Student: The target is an anti-sigma-factor antagonist from Sphaerotilaceae: MSHVFDLPGELTIFSAAETRTALLAWLGGLPAEPEQPIELDAGQVLDIDGAGVQLLCAFSALMSRQDRAWRLVSPGDTLIQRCRTAGLSAWIDRHAGPAGTEALS

The starting nanobody, numbered sequentially along its chain, is: QVQLQESGGGLVQAGGSLRLSCVASGRIFSDDIMVWFRQAPGKERKFVAAIQDDVDTEAESVKGRFTISRDNAKNTVHLQMNSLKPEDTAVYYCHSLSEDLEDGYWGKGTQVTVSS

Computed backbone of the complex, before any changes:
Amino acid sequence: MSHVFDLPGELTIFSAAETRTALLAWLGGLPAEPEQPIELDAGQVLDIDGAGVQLLCAFSALMSRQDRAWRLVSPGDTLIQRCRTAGLSAWIDRHAGPAGTEALS
Amino acid sequence: QVQLQESGGGLVQAGGSLRLSCVASGRIFSDDIMVWFRQAPGKERKFVAAIQDDVDTEAESVKGRFTISRDNAKNTVHLQMNSLKPEDTAVYYCHSLSEDLEDGYWGKGTQVTVSS
């Protein structure tokens, strides 16, 4: 509940820097070892380009370096297809898991 | 060593304005993410606004009313708070955060009270 970050409707070159700043700031305010996984809620994402995909990949790498579990929640077809077109089919399948305690670490 | 000192809090009527400042010492913060958080009594600490380089963002609940800015020559970050509402009442904390999230520092906080 308290560890959900809502991704914006536009995740593109025009919004990625602001989104990155907000996401990192939000992460910095969380406990070092939160009780629940971090969830990126993608239910609002209607538009995404290569900058948006790069943001998600950079976030994923950061979580891996910090050994923090996370998942992408409610990704729409547009986001999923953009990831697959970018050659990230295995990545999106791994991180867009079901809600709840089955999230990948 | 590293110290963050907030100032500018106080009591203000709804609809009024306040400008918070956070002065950093002990290191140069030009590359850090500078963040304002707030904590109302009995609530969890919540994100308000952040700035890194020239990129700024504000929480949706304060967007259009609060503006974060940074003066790197003075190692200071500001939060301009306009159109204040009673629900903005909280202790406001300045936070300095490295990009890799390895280093973080908190100020002591400054009280903002908005009367109806």
């Amino acid at each position: 509940m308290s560890h959900v970050f809502d991704l914006p409707g536009e995740l593109t070159i025009f919004s990625a820097a602001e989104t990155r700043t907000a996401l990192l700031a939000w992460l910095g305010g969380l406990p070092a070892e939160p009780e629940q996984p971090i969830e990126l809620d993608a239910g609002q994402v209607l538009d995404i380009d290569g900058a948006g995909v790069q943001l998600l990949c950079a976030f994923s790498a950061l979580m891996s370096r910090q050994d923090r579990a996370w998942r992408l929640v409610s990704p729409g077809d547009t986001l999923i297809q953009r990831c697959r077109t970018a050659g990230l089919s295995a990545w999106i399948d791994r991180h867009a898991g079901p809600a709840g305690t089955e999230a990948l670490s | 060593q590293v110290q963050l000192q907030e100032s500018g809090g106080g009591l203000v009527q709804a609809g009024g304005s306040l400008r918070l400042s956070c002065v950093a010492s002990g290191r140069i913060f030009s590359d850090d993410i500078m963040v304002w958080f707030r904590q109302a009594p009995g609530k969890e600490r919540k994100f308000v606004a952040a700035i890194q380089d020239d990129v700024d963002t504000e929480a949706e609940s304060v967007k259009g009313r609060f503006t974060i800015s940074r003066d790197n020559a003075k190692n200071t970050v500001h939060l301009q708070m306009n159109s204040l509402k009673p629900e903005d009442t909280a202790v406001y904390y300045c936070h300095s955060l490295s990009e890799d999230l390895e280093d973080g520092y908190w100020g002591k906080g400054t009280q903002v009270t908005v009367s109806s």

Tutor: Every structure and binding outcome here comes from prediction, not measurement.

Student: Assume Leu97Ile+Leu101Phe is introduced into the binder. Is binding predicted to drop?

Tutor: Yes, it's predicted to drop. In CDR3, Leu97 rests on target Gly28, and Leu101 on target Leu27, Leu62 and Gln66. The variant has no reliable pose. Both replacements stay hydrophobic, so shape may be the problem, but neither can be singled out.

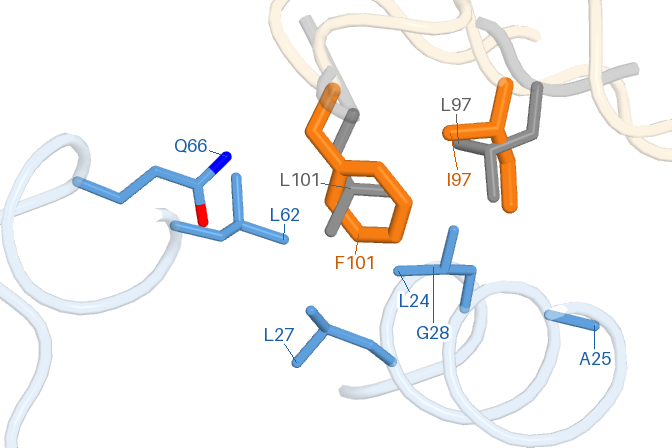
Leu97Ile+Leu101Phe near target Leu27, Gly28, Leu62 and Gln66, with old side chains gray, new ones orange and target residues blue. These views use one predicted model apiece and draw its polar contacts as dashes; the text follows the consensus of the predictions, so the two can differ.

Student: Does Gly104Gln make a better binder?

Tutor: No, it's predicted to be about the same. Gly104 in CDR3 has no consistent contact, and glutamine only grazes target Gly28. The starting design stays the current lead.

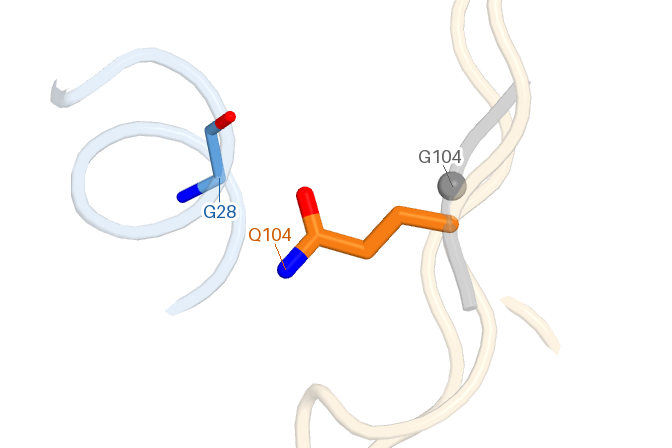
Gly104Gln beside target Gly28.

Student: Should I expect Val35Glu+Thr57Arg to leave binding intact, or change it?

Tutor: Expect a large change for the worse. Val35 in CDR1 sits against target Ala25, and Thr57 in CDR2 against target Thr21 and Ala22. No convincing pose remains. Burying long, charged side chains against such small, neutral residues is probably costly.

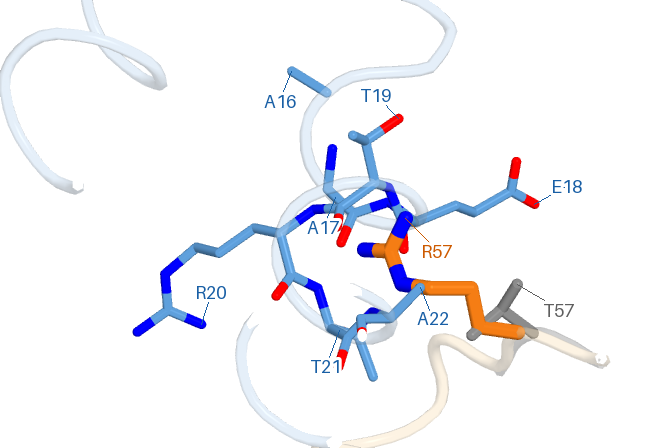
Thr57Arg overlaid on the earlier pose, near target Glu18, Thr21 and Ala22.

Student: Is Ala50Tyr+Asp100Met expected to enhance or reduce affinity?

Tutor: It's expected to reduce it sharply. Ala50 in CDR2 brushes target Thr21 and Ala25, while the backbone of Asp100 in CDR3 hydrogen-bonds to target Gln66. The variant finds no dependable placement. Tyrosine may not fit, though methionine could share the blame.

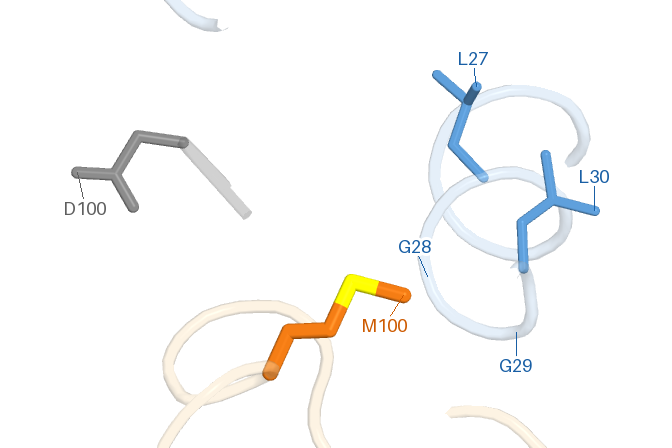
Asp100Met overlaid on the earlier pose, near target Leu27, Gly28, Gly29 and Leu30.

Student: Suppose the next round brings Val35Trp+Thr57Tyr. Is binding predicted to drop?

Tutor: Yes, it's predicted to drop steeply, again without a reliable pose. Large aromatics replace the compact residues facing target Ala25, Thr21 and Ala22. Crowding is plausible, but I can't say at which position.

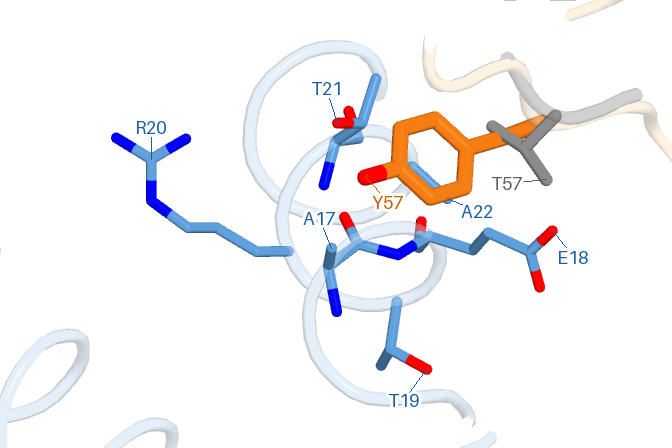
Thr57Tyr overlaid on the earlier pose, near target Glu18, Thr21 and Ala22.

Student: Does Asp56Thr+Thr57Val improve the binder?

Tutor: Yes, it's predicted to, and this becomes the current lead. CDR2 position 56 skims target Glu18 before and after, while Val57 packs against Glu18 and Thr21 instead of Thr21 and Ala22. Binder Ile33 adds contact with target Ala25, and binder Gln52 a hydrogen bond to Thr21. Removing a negative charge near Glu18 may help, as may swapping threonine's hydroxyl for a methyl.

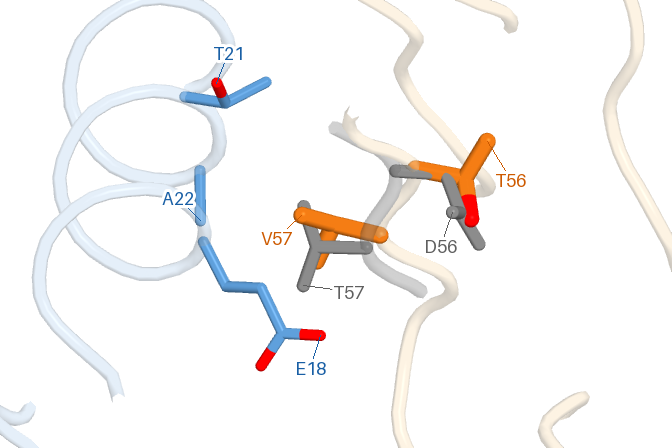
Asp56Thr+Thr57Val beside target Glu18, Thr21 and Ala22.

Student: Would Glu99Asp+Leu101Ala preserve binding or change it?

Tutor: It's predicted to change it for the worse. Glu99 in CDR3 forms a salt bridge with target Arg20, whereas Asp99 offers only a backbone hydrogen bond. Ala101 gives up leucine's packing and just brushes target Leu24, Leu62 and Gln66. Binder Ile33 also loses Ala25. Both new side chains seem too short.

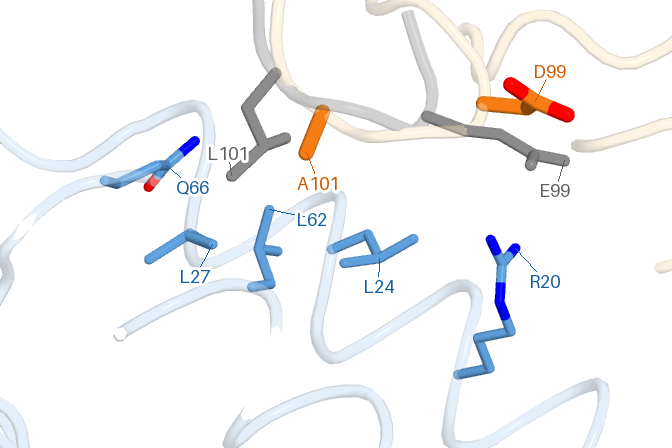
Glu99Asp+Leu101Ala among target Arg20, Leu24, Leu27, Leu62 and Gln66.

Student: Is Ile33Val expected to raise or lower affinity?

Tutor: It's expected to raise it, so it joins the current lead. This CDR1 residue covers target Leu24 and Ala25 either way, but binder Gln52 now packs against target Thr21, and binder Glu102 hydrogen-bonds to target Gln66. Shedding one carbon may let the neighbouring loops settle closer.

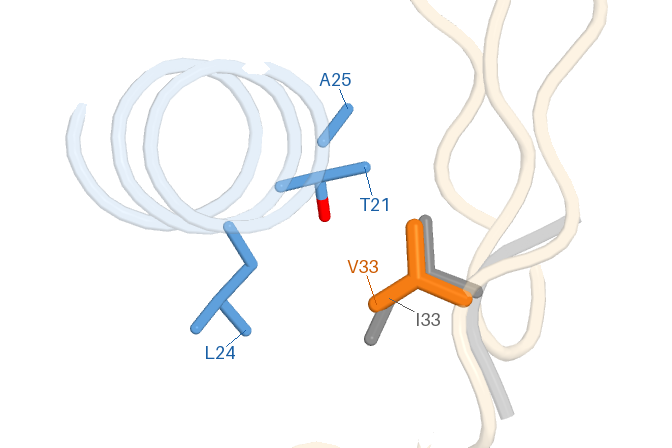
Ile33Val beside target Thr21, Leu24 and Ala25.

Student: Assume Ala50Lys+Leu101Gly comes next. Is binding predicted to fall?

Tutor: Yes, a large fall is predicted, with no trustworthy pose. Lysine puts a long, charged chain where alanine skims target Thr21 and Ala25, and glycine removes the side chain that meets target Leu27, Leu62 and Gln66. Either could be damaging.

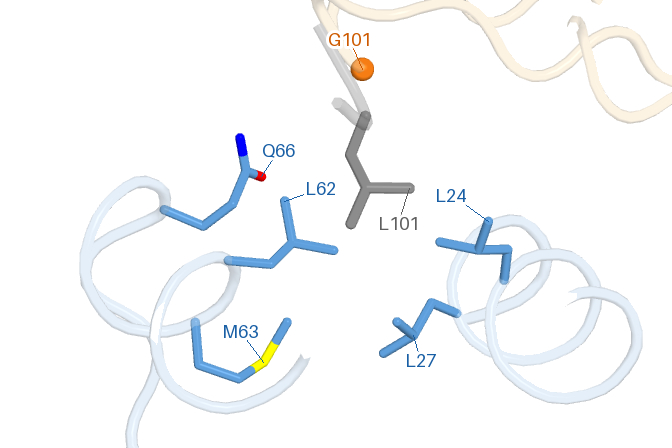
Leu101Gly overlaid on the earlier pose, near target Leu27, Leu62 and Gln66.

Student: Does Gln52Met make a better binder?

Tutor: No, a worse one is predicted. Gln52 in CDR2 hydrogen-bonds to target Arg20 and Thr21. Methionine packs against both, and against Leu24, but loses those bonds. The extra nonpolar contact apparently can't replace the amide.

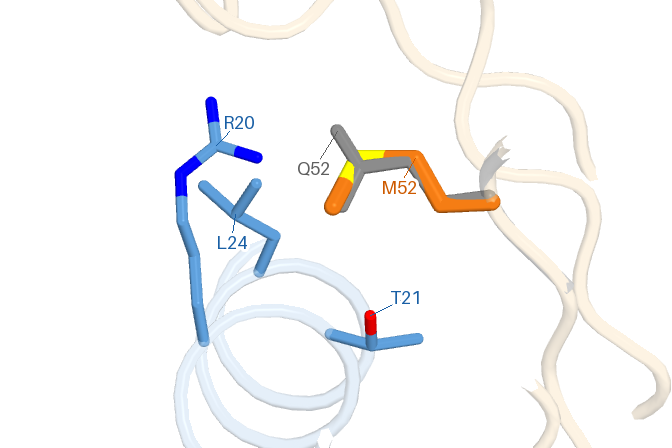
Gln52Met beside target Arg20, Thr21 and Leu24.

Student: Should I expect Leu97His+Asp103His to leave binding intact, or change it?

Tutor: Expect a change for the better, and both mutations enter the current lead. His97 keeps leucine's contact with target Gly28, adds packing against Leu24 and hydrogen-bonds to Leu24's backbone. Binder Trp106 picks up target Gly29, while Gln52 loses its packing on Thr21. CDR3 position 103 makes no lasting contact either way, so His97 looks the likelier cause, though it isn't tested alone.

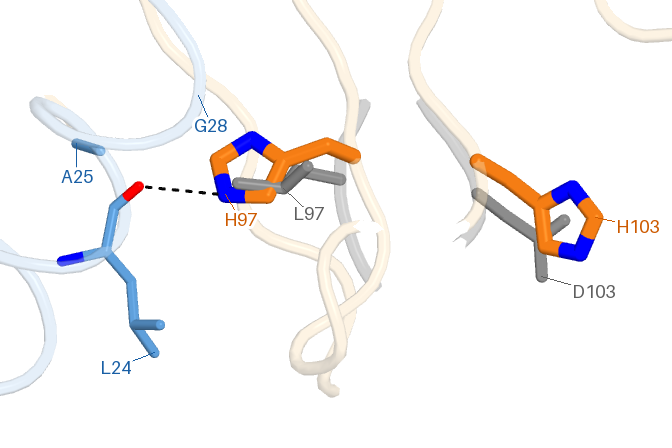
Leu97His+Asp103His, with target Leu24, Ala25 and Gly28.

Student: Is Asp100Pro+Leu101Pro expected to enhance or reduce affinity?

Tutor: It's expected to reduce it. Pro100 only grazes target Leu62, and the backbone bond to target Gln66 shifts to Pro101, which lacks leucine's packing. Binder Glu99 gains contact with target Leu24, but Glu102 loses its bond to Gln66. Two rigid prolines probably reshape the loop.

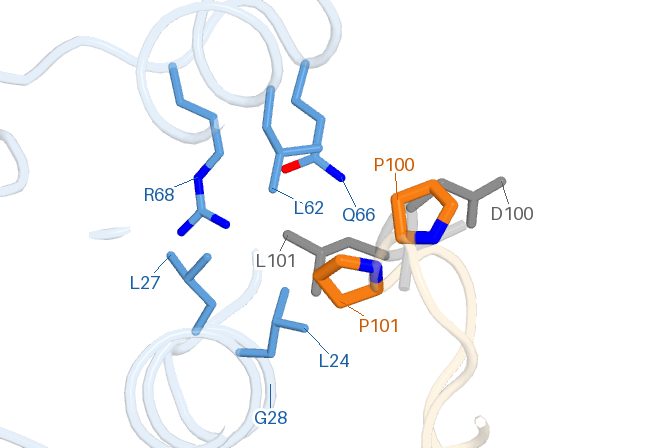
Asp100Pro+Leu101Pro near target Leu24, Leu27, Leu62 and Gln66.

Student: If Thr56Pro+Asp100Asn is introduced, is binding predicted to drop?

Tutor: Yes, it's predicted to weaken. Position 56 still brushes target Glu18, and position 100 keeps its backbone bond to Gln66. The losses lie elsewhere: binder Gln52's bond to Thr21, Glu102's bond to Gln66, and His95's packing on target Gly28. The mutated residues' own contacts don't explain this.

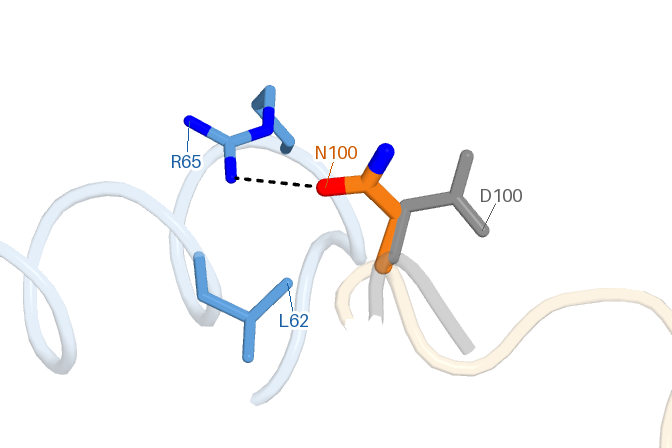
Asp100Asn near target Leu62 and Arg65.

Student: Does Thr56Ile+Asp100Glu improve the binder?

Tutor: No, the prediction is about level, so the current lead stands. The light touch on target Glu18 and the backbone bond to Gln66 both persist, and binder Val55 adds contact with target Thr21. A bond made through the backbone can plausibly accommodate a longer side chain.

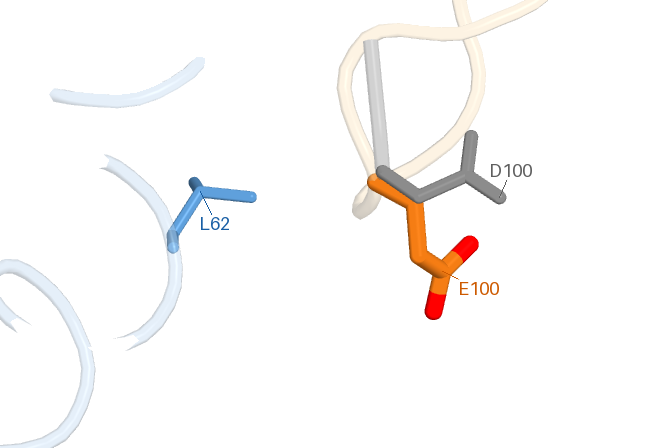
Asp100Glu near target Leu62.

Student: Would Val55Ile+His95Asn preserve binding or change it?

Tutor: It's predicted to stay roughly intact, and the pair isn't kept. Ile55 in CDR2 adds target Thr21 to valine's contacts with Ala17 and Glu18. His95 in CDR3 packs against target Gly28 and hydrogen-bonds to its backbone, whereas asparagine hardly reaches it. Gain and loss may cancel.

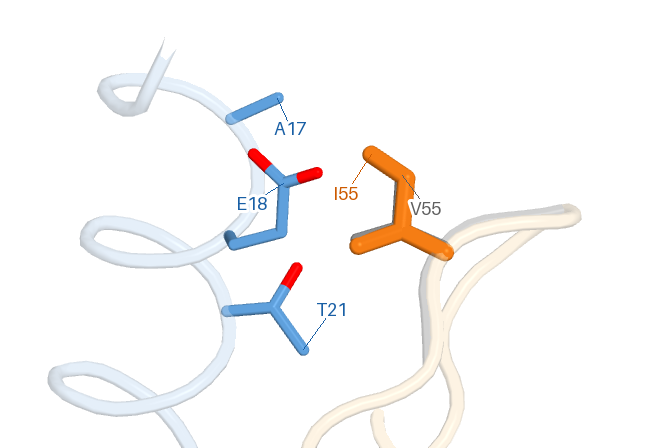
Val55Ile beside target Ala17, Glu18 and Thr21.

Student: Is Val57His expected to enhance or reduce affinity?

Tutor: It's expected to do neither, so valine stays. Histidine hydrogen-bonds to target Glu18 and packs against Glu18 and Ala22, giving up Thr21, which binder Gln52 now packs against. This looks like an even trade, and suggests position 57 has room for a ring.

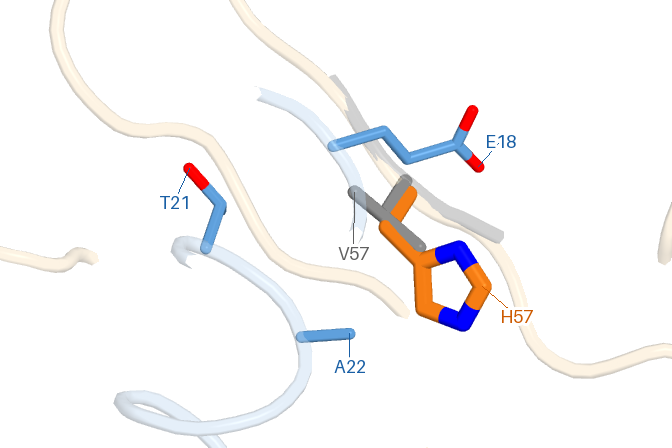
Val57His beside target Glu18, Thr21 and Ala22.

Student: Which design comes out best overall?

Tutor: The one carrying Ile33Val+Asp56Thr+Thr57Val+Leu97His+Asp103His, which has a confident modelled interface and is predicted to bind far better than the start: QVQLQESGGGLVQAGGSLRLSCVASGRIFSDDVMVWFRQAPGKERKFVAAIQDDVTVEAESVKGRFTISRDNAKNTVHLQMNSLKPEDTAVYYCHSHSEDLEHGYWGKGTQVTVSS

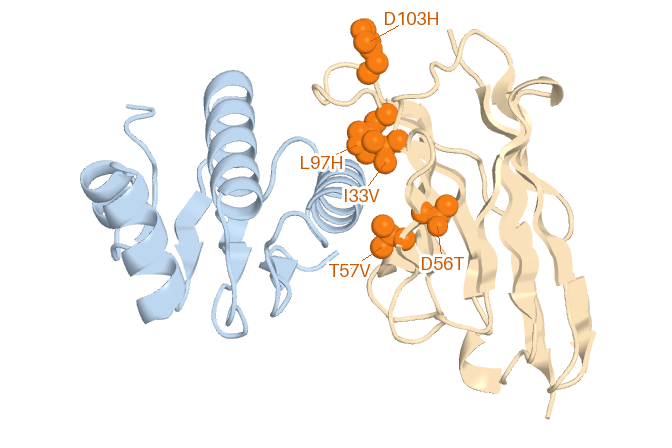
The final complex, with the target pale blue, the binder pale orange and side chains that differ from the start as orange spheres.

Student: So what does this target want from a binder?

Tutor: The predictions favor compact nonpolar side chains along the target helix from Ala17 to Gly29: binder Val33 and Val35 around Leu24 and Ala25, and Val55 and Val57 around Ala17, Glu18 and Thr21, with histidine also tolerated at 57. Framework Phe47 covers Ala25, while Phe37 and Trp106 cover Gly29.

They also favor well-placed polar groups: binder Gln52 bonding to Arg20 and Thr21, Glu99 pairing with Arg20, and His97 and His95 reaching the backbone of Leu24 and Gly28. Framework Glu44 bonds to the backbone of target Met1 and Ser2. Binder Leu101 fits against Leu27, Leu62 and Gln66, with Asp100's backbone and Glu102 also holding Gln66.

The predictions argue against methionine at binder position 52. They also disfavor bulky or charged residues at 35 and 50, shortening Glu99, replacing Leu101, and prolines at 56, 100 or 101, though that evidence comes entirely from paired mutations.